An arginine at the end of a run of basic loop residues marks one edge of this site on a PRC-barrel domain-containing protein from Eubacteriales. Beside it lie nonpolar strand residues, a glycine-rich loop and a leucine-bearing helix. No experiments were involved: every structure and every effect on binding described here was a computational prediction.

Target sequence: MIKGSEFIGLPIKRENEKMMDYRVKDLIYTNNGSTLLAFIIKSPKISNRSTKVVPFKKIKEIQREGLVISSENDIMFSHQVPEIQEALINPIKVIGFHIYNYHGELFGIIKDTIIEKKRGNVIALVISKGIIDDFVEGYSILPLVSYIEFQQDRIFLGDHELNTLFLEGGGLKKLLGIE

Starting minibinder: MSKKIEELERLKDIEVGIELHRAVQKNSKPMAKMSPEEREKLFDKPLDEMDVLYDEYDEAIEKIRKAQ

In silico complex, binder last:
Amino acid sequence: MIKGSEFIGLPIKRENEKMMDYRVKDLIYTNNGSTLLAFIIKSPKISNRSTKVVPFKKIKEIQREGLVISSENDIMFSHQVPEIQEALINPIKVIGFHIYNYHGELFGIIKDTIIEKKRGNVIALVISKGIIDDFVEGYSILPLVSYIEFQQDRIFLGDHELNTLFLEGGGLKKLLGIE
Amino acid sequence: MSKKIEELERLKDIEVGIELHRAVQKNSKPMAKMSPEEREKLFDKPLDEMDVLYDEYDEAIEKIRKAQ
């Protein structure tokens, strides 16, 4: 697991230890926010061309010092990958989005995403409820238990989704016979 | 992939998310006494623990997939 924010600023490197001048600028999620599709890459030179990206599936290894790719050809233009190009029409940033209940009351603000490293699935959200609440109780980690529809810069969740913060867990462990 | 396997994959992600919340909450109880740097590292141990759990679930689900 890794926080989505921890990718920002990471250099792209090849297997042969040579650092490239490319760094992660931003993340591209699916339109429902469920999966990390790609990284937006910042080069040292400003370009008027299509956005440079590295698809998540092209990452060979996630290291502390950078993202490992197999070939320079894994750095692509967004128009070369139809799914990524489509996601960039109305990009879902996720971080900074406001969470409301269905009564229009603010629950909190998304501070970060929790991403599993194998497939890039977003499994949970780090939620800030304000400085005082964060200081006293810490951040809330909201599991993504249902399909979430993003509306520009906000999402709406019901009691079913929000009450997951009180669940104990372990039911699947018993079902699968895992210790 | 069968619909049963897809449901197990979804339940895995949900369960790991629930367990992550518990692990972070358990380790954040004295958060008022933490420096900003300590708060930045609040997730390190819980995320490592969830990597182990996630791999255990993946292994169990793969056995079910191969048995189909």

The 68-residue binder laid two helices across the site. Each trial made swaps in the baseline, the best design up to that point. Residues numbered above 68 belong to the target, and lower numbers belong to the binder unless marked otherwise.

## Trial 1: positions 15, 20 and 22

E15→P, L20→K and R22→A, all in helix 1, made the modelled interaction much weaker. The variant could not be placed reliably on the target. E15 had hydrogen-bonded to the backbone of G170 and G171, L20 had rested on I114 and I141, and R22 had lain against E168. Proline probably strained the helix, while lysine brought charge to a nonpolar patch.

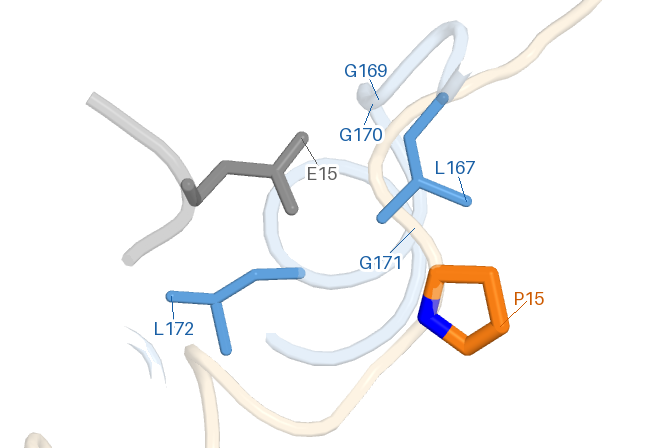
E15→P is laid onto the baseline pose near G169, G170 and L172, with the old side chain gray, the new one orange and target residues blue. Only one of the repeated predictions is pictured each time, with dashes for its possible hydrogen bonds; only those that persist from model to model count as bonds in the text.

## Trial 2: positions 8, 12 and 54

L8→V and K12→W in helix 1, with Y54→K in helix 2, were predicted to diminish binding sharply. No dependable pose emerged. L8 had grazed L172 and L176, K12 had sat near the like-charged R119, and Y54 had covered target M1 and E116. A lysine at 54 may have been repelled by the basic loop, though the swaps could not be separated.

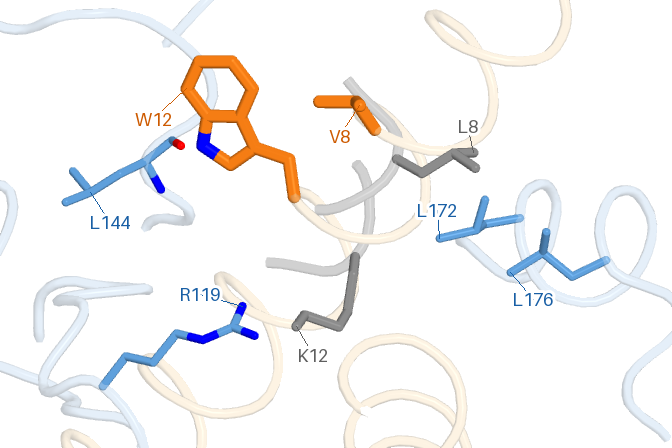
K12→W and L8→V are superimposed on the baseline pose, with R119, L172 and L176.

## Trial 3: positions 12, 21 and 40

With K12→R and H21→Q in helix 1 and E40→D in helix 2, the modelled interaction got stronger. Q21 kept the histidine's hydrogen bond to the I141 backbone and met P143, giving up S140 and L165. R12 remained near R119, D40 lost a faint contact with target K3, and Y54 gained a hydrogen bond to R119. Glutamine's flexible amide plausibly suited the exposed strand backbone, but its contribution was not isolated. All three swaps entered the baseline.

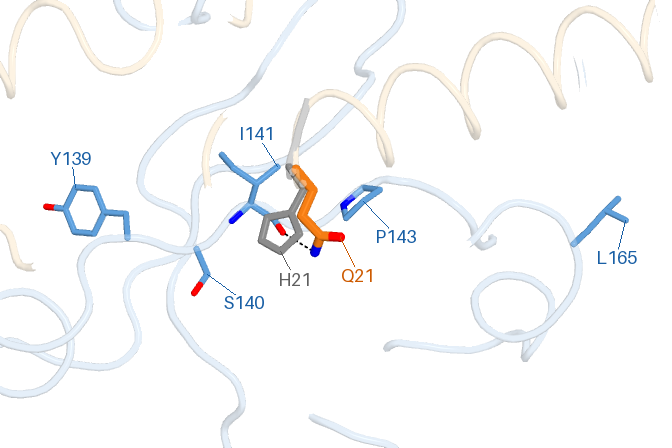
H21→Q is shown beside S140, I141, P143 and L165.

## Trial 4: positions 15, 18 and 22

Predicted binding was diminished by E15→L, I18→F and R22→Q in helix 1. L15 still touched L172 but could not reproduce the glutamate's hydrogen bonds to the G170 and L172 backbone. Q22 lost the arginine's bonds to the L167 and E168 backbone. F18 spread from P143 onto V145, L165 and F166, yet that extra nonpolar contact apparently did not compensate.

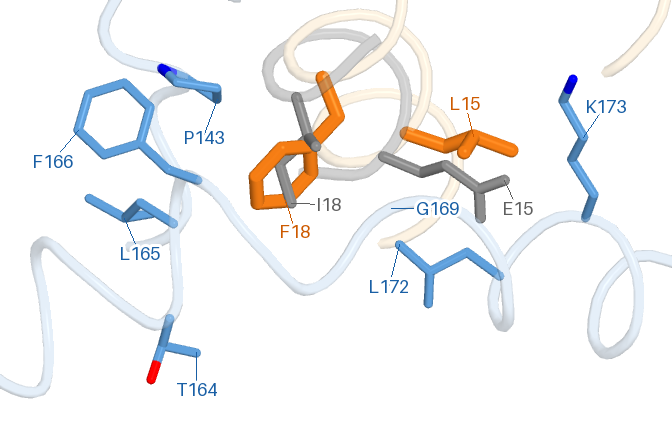
E15→L and I18→F appear with P143, L165, F166, G169 and L172.

## Trial 5: positions 21, 22 and 30

The helix 1 swaps Q21→W, R22→H and P30→W left the modelled interaction weaker. W21 lay over I141, P143 and F166 without the hydrogen bond to I141, a plausible cost of exchanging an amide for a bulky ring. H22 and W30 made no lasting contact, whereas R22 had held the L167 and E168 backbone and P30 had touched V136.

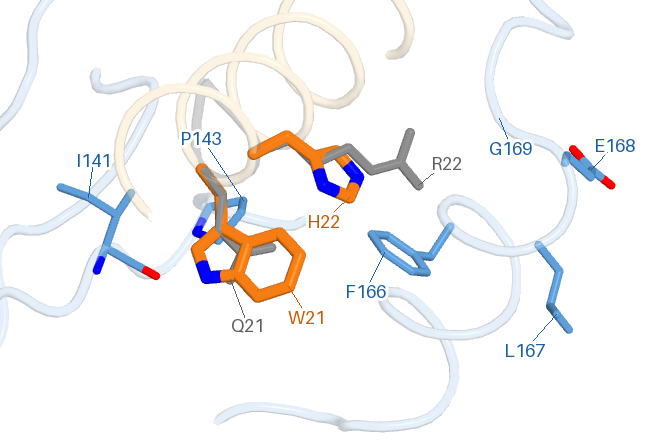
Q21→W and R22→H are drawn with I141, P143, F166, L167 and E168.

## Trial 6: positions 15, 28 and 51

Combining E15→L and S28→K in helix 1 with D51→L in helix 2 greatly diminished predicted binding. The binder's position became uncertain. S28 had only brushed E137, but D51 had bonded to the backbone of target M1 and formed a salt bridge with K117. With E15 also gone from the glycine-rich loop, the leucines probably removed polar anchors from both helices at once.

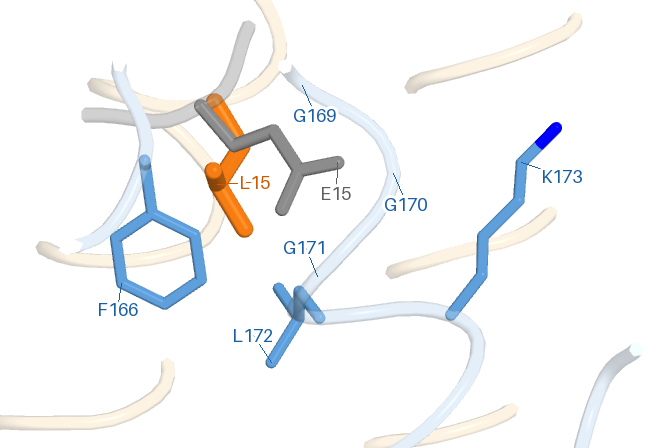
E15→L is overlaid on the baseline pose beside G169, G170 and L172.

## Trial 7: positions 9, 12 and 43

The modelled interaction weakened after E9→D and R12→H in helix 1 and F43→M in helix 2. D9 turned a marginal contact with R119 into a salt bridge, and H12 no longer crowded that arginine. M43, however, touched I114 and I141 where the phenylalanine had spanned target K3, V126 and I141. The pose shifted, taking L8 off L176 and L11 off L172. The flat ring may have helped seat the binder.

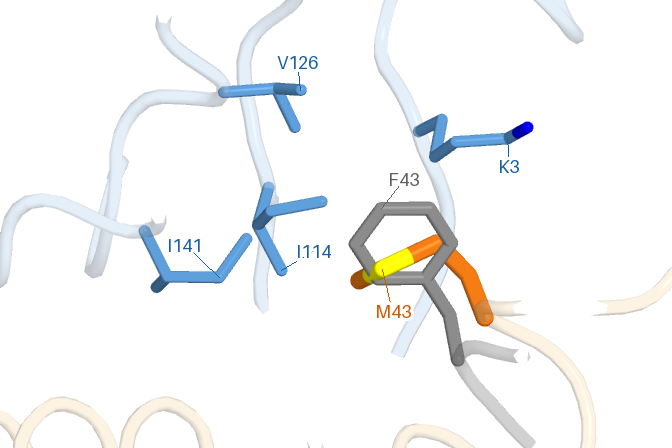
F43→M is shown among target K3, I114, V126 and I141.

## Trial 8: positions 14, 18 and 20

I14→L, I18→L and L20→F, along helix 1, were predicted to diminish binding. L14 exchanged a faint contact with L144 for one with V145, L18 kept P143, and F20 extended from I114 to A124 and I141. These contacts did not explain the decline, though side-chain shape may have mattered more than added nonpolar surface.

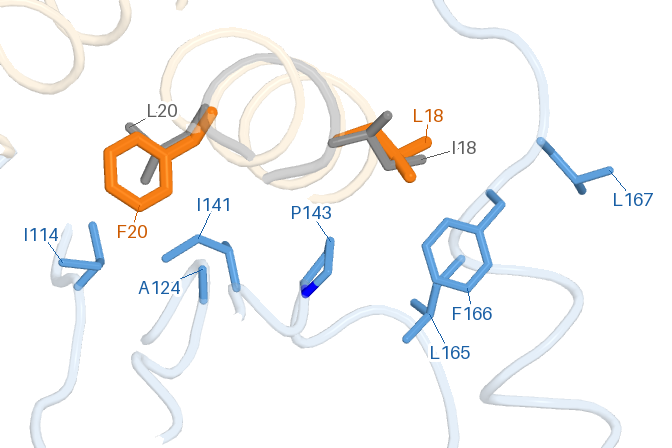
I18→L and L20→F appear with I114, A124, I141 and P143.

## Trial 9: positions 22, 30 and 31

A weaker modelled interaction followed R22→V, P30→Y and M31→L in helix 1. V22 and Y30 made no sustained contact with the target. M31 had lain along D134, F135 and Y139, with a main-chain hydrogen bond to F135, while the branched leucine met G138 and Y139. E15 also let go of G170, so the cost may have been spread along the helix.

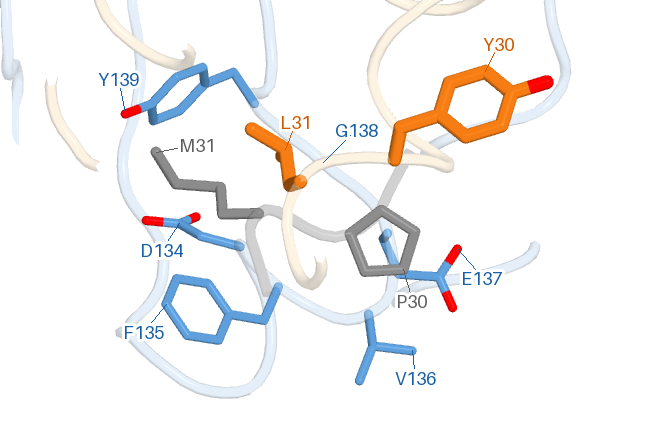
M31→L and P30→Y are drawn beside D134, F135, V136, G138 and Y139.

## Trial 10: positions 10, 22 and 47

R10→L and R22→M in helix 1, together with L47→H in helix 2, caused a large drop in predicted binding. No trustworthy complex was obtained. R10 had been free of lasting contacts, and R22 had held the L167 and E168 backbone. L47 had nestled against target M1 and I114, a greasy spot where polar histidine was probably a poor fit.

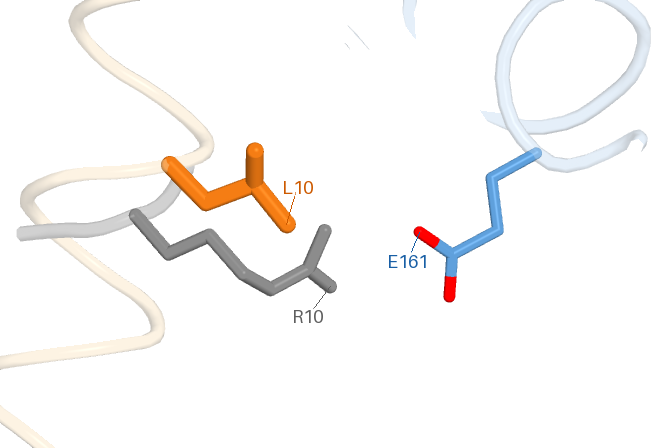
R10→L is placed on the baseline pose near E161.

## Trial 11: positions 17, 30 and 54

G17→A and P30→E in helix 1, plus Y54→A in helix 2, left predicted binding about the same. The new methyl at 17 settled against I123 and P143, and E30 lost the proline's contact with V136. A54 gave up hydrogen bonds to E116 and R119, while R12 gained a salt bridge to E116. Either the tyrosine was dispensable or gains elsewhere offset its removal. The baseline stood.

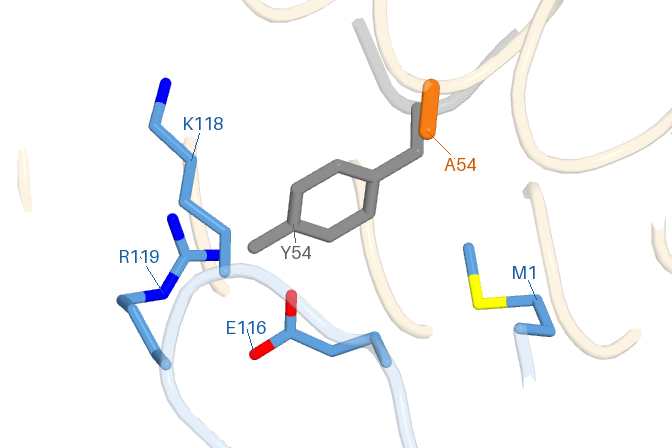
Y54→A is shown with target M1, E116, K118 and R119.

## Trial 12: positions 15, 22 and 30

The modelled interaction was essentially unchanged by E15→K, R22→H and P30→A in helix 1. Despite its reversed charge, K15 still bonded to the loop backbone, now at L167 and G169, and still touched L172. This suggested that hydrogen bonding mattered more here than the sign of the charge. H22 only skimmed E168 and A30 made no lasting contact, so neither original residue seemed indispensable. These swaps were not kept.

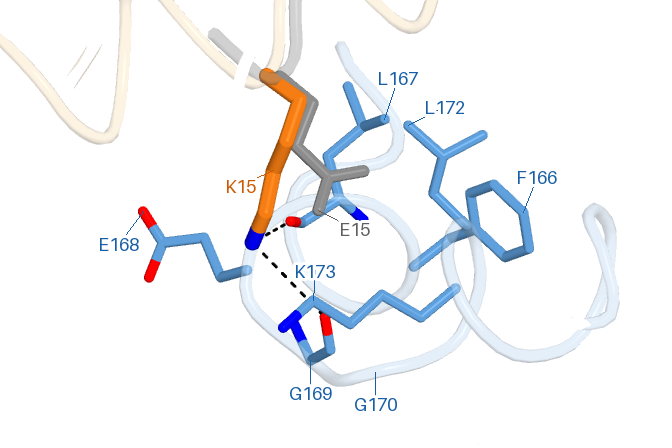
E15→K appears beside L167, G169, G170 and L172.

## Trial 13: positions 30, 45 and 64

P30→E in helix 1, with K45→R and I64→V in helix 2, was predicted to boost binding. The new side chains did not explain why: E30 and R45 had no stable target partner, and V64 grazed L176 as the isoleucine had. Elsewhere, R10 gained a hydrogen bond to the V145 backbone and a contact with Y147, and I18 reached L167, suggesting an indirect effect. All three swaps joined the baseline.

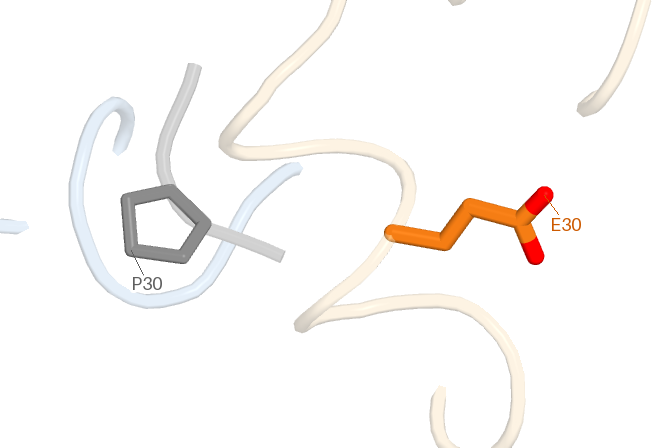
P30→E is shown with the old binder laid onto the new pose and no target residue near enough to draw.

## Trial 14: positions 13, 16 and 19

D13→N, V16→L and E19→D in helix 1 made the modelled interaction far weaker. N13 stayed against I123 but traded the hydrogen bond to N121 for one to the L144 backbone. L16 pressed more fully on target M1 and I123, and D19 lost a slight contact with G169. R10 also lost its V145 bond and Y147 contact. Removing an acid near the basic loop may have hurt, but the contacts did not account for so large a fall.

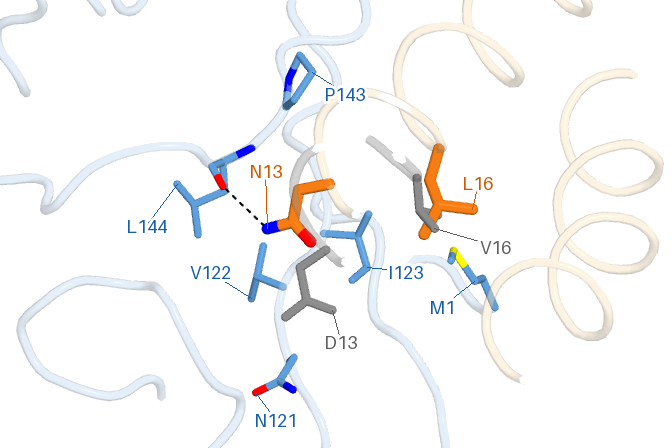
D13→N and V16→L are drawn with target M1, N121, I123 and L144.

## Trial 15: positions 16, 21 and 45

Predicted binding declined with V16→I and Q21→H in helix 1 and R45→K in helix 2. I16 firmed up a contact with I123, and position 45 stayed clear of the target. H21 kept the I141 backbone bond and touched S140, but lost P143, L165 and the hydrogen bond to T164. D13 lost its bond to N121 as well. The result agreed with a preference for glutamine at 21, without proving it.

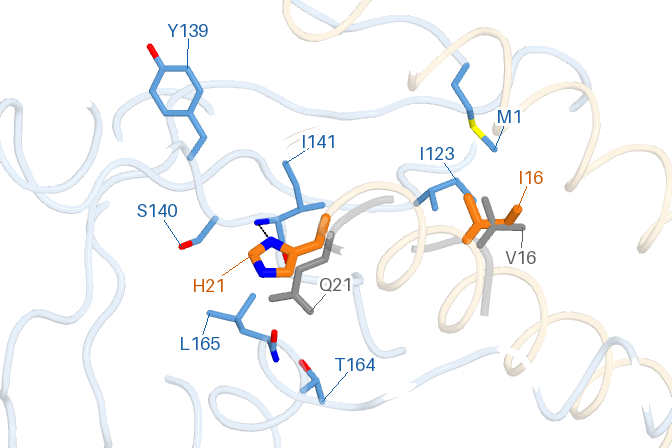
Q21→H and V16→I appear with I123, S140, I141, T164 and L165.

## Trial 16: positions 18, 21 and 44

I18→Y and Q21→M in helix 1, alongside D44→H in helix 2, weakened the modelled interaction. H44 replaced a like-charge approach to target E6 with a hydrogen bond, and Y18 kept P143 and V145 while exchanging L167 for F166. M21 still touched I141 and P143, but its nonpolar side chain gave up the bonds to I141 and T164, a likely cost.

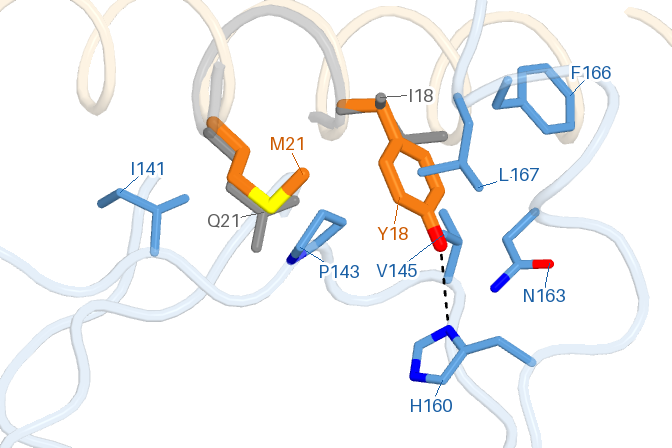
I18→Y and Q21→M are shown with I141, P143, V145, F166 and L167.

## The resulting design

The best design came from trial 13 and carried K12→R, H21→Q, P30→E, E40→D, K45→R and I64→V. Its predicted binding was stronger than the start's, and its interface was modelled with confidence.

Final sequence: MSKKIEELERLRDIEVGIELQRAVQKNSKEMAKMSPEERDKLFDRPLDEMDVLYDEYDEAIEKVRKAQ

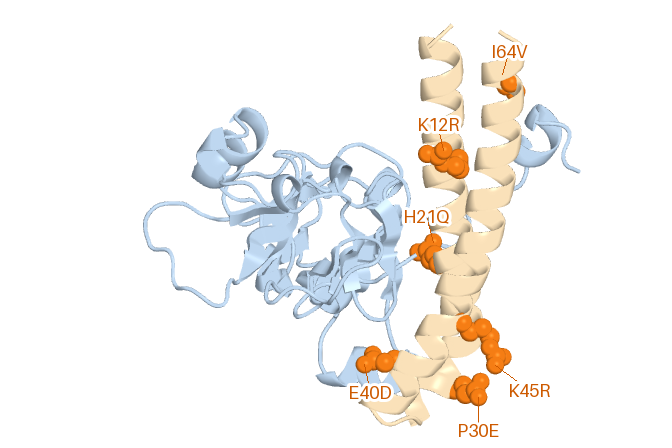
The whole final complex is shown with the target pale blue, the binder pale orange and the side chains that differ from the start as orange spheres.

## What the target wants

Swaps always came in groups, so preferences at single positions remain inferences. On helix 1, the predictions favored polar side chains able to reach exposed target backbone: glutamine at 21 for I141, and glutamate or lysine at 15 for the glycine-rich loop. They also favored keeping D13 against N121, I18 against P143, V145 and L167, and L20 against I114 and I141.

On helix 2, the favored design kept nonpolar F43 on I141 and L47 on target M1 and I114, with Y57 against L172 and I178. Acidic D51, D55 and D58 paired with the basic loop of K117, K118 and R119. Positions 22, 30 and 54 tolerated some substitutions.

The predictions argued against proline or leucine at 15, aromatic bulk at 18, lysine at 20 or 54, histidine at 47, and nonpolar replacements at 21 or 51. Added hydrophobic contact repeatedly accompanied weaker predicted binding, especially where hydrogen bonds to the target backbone were given up.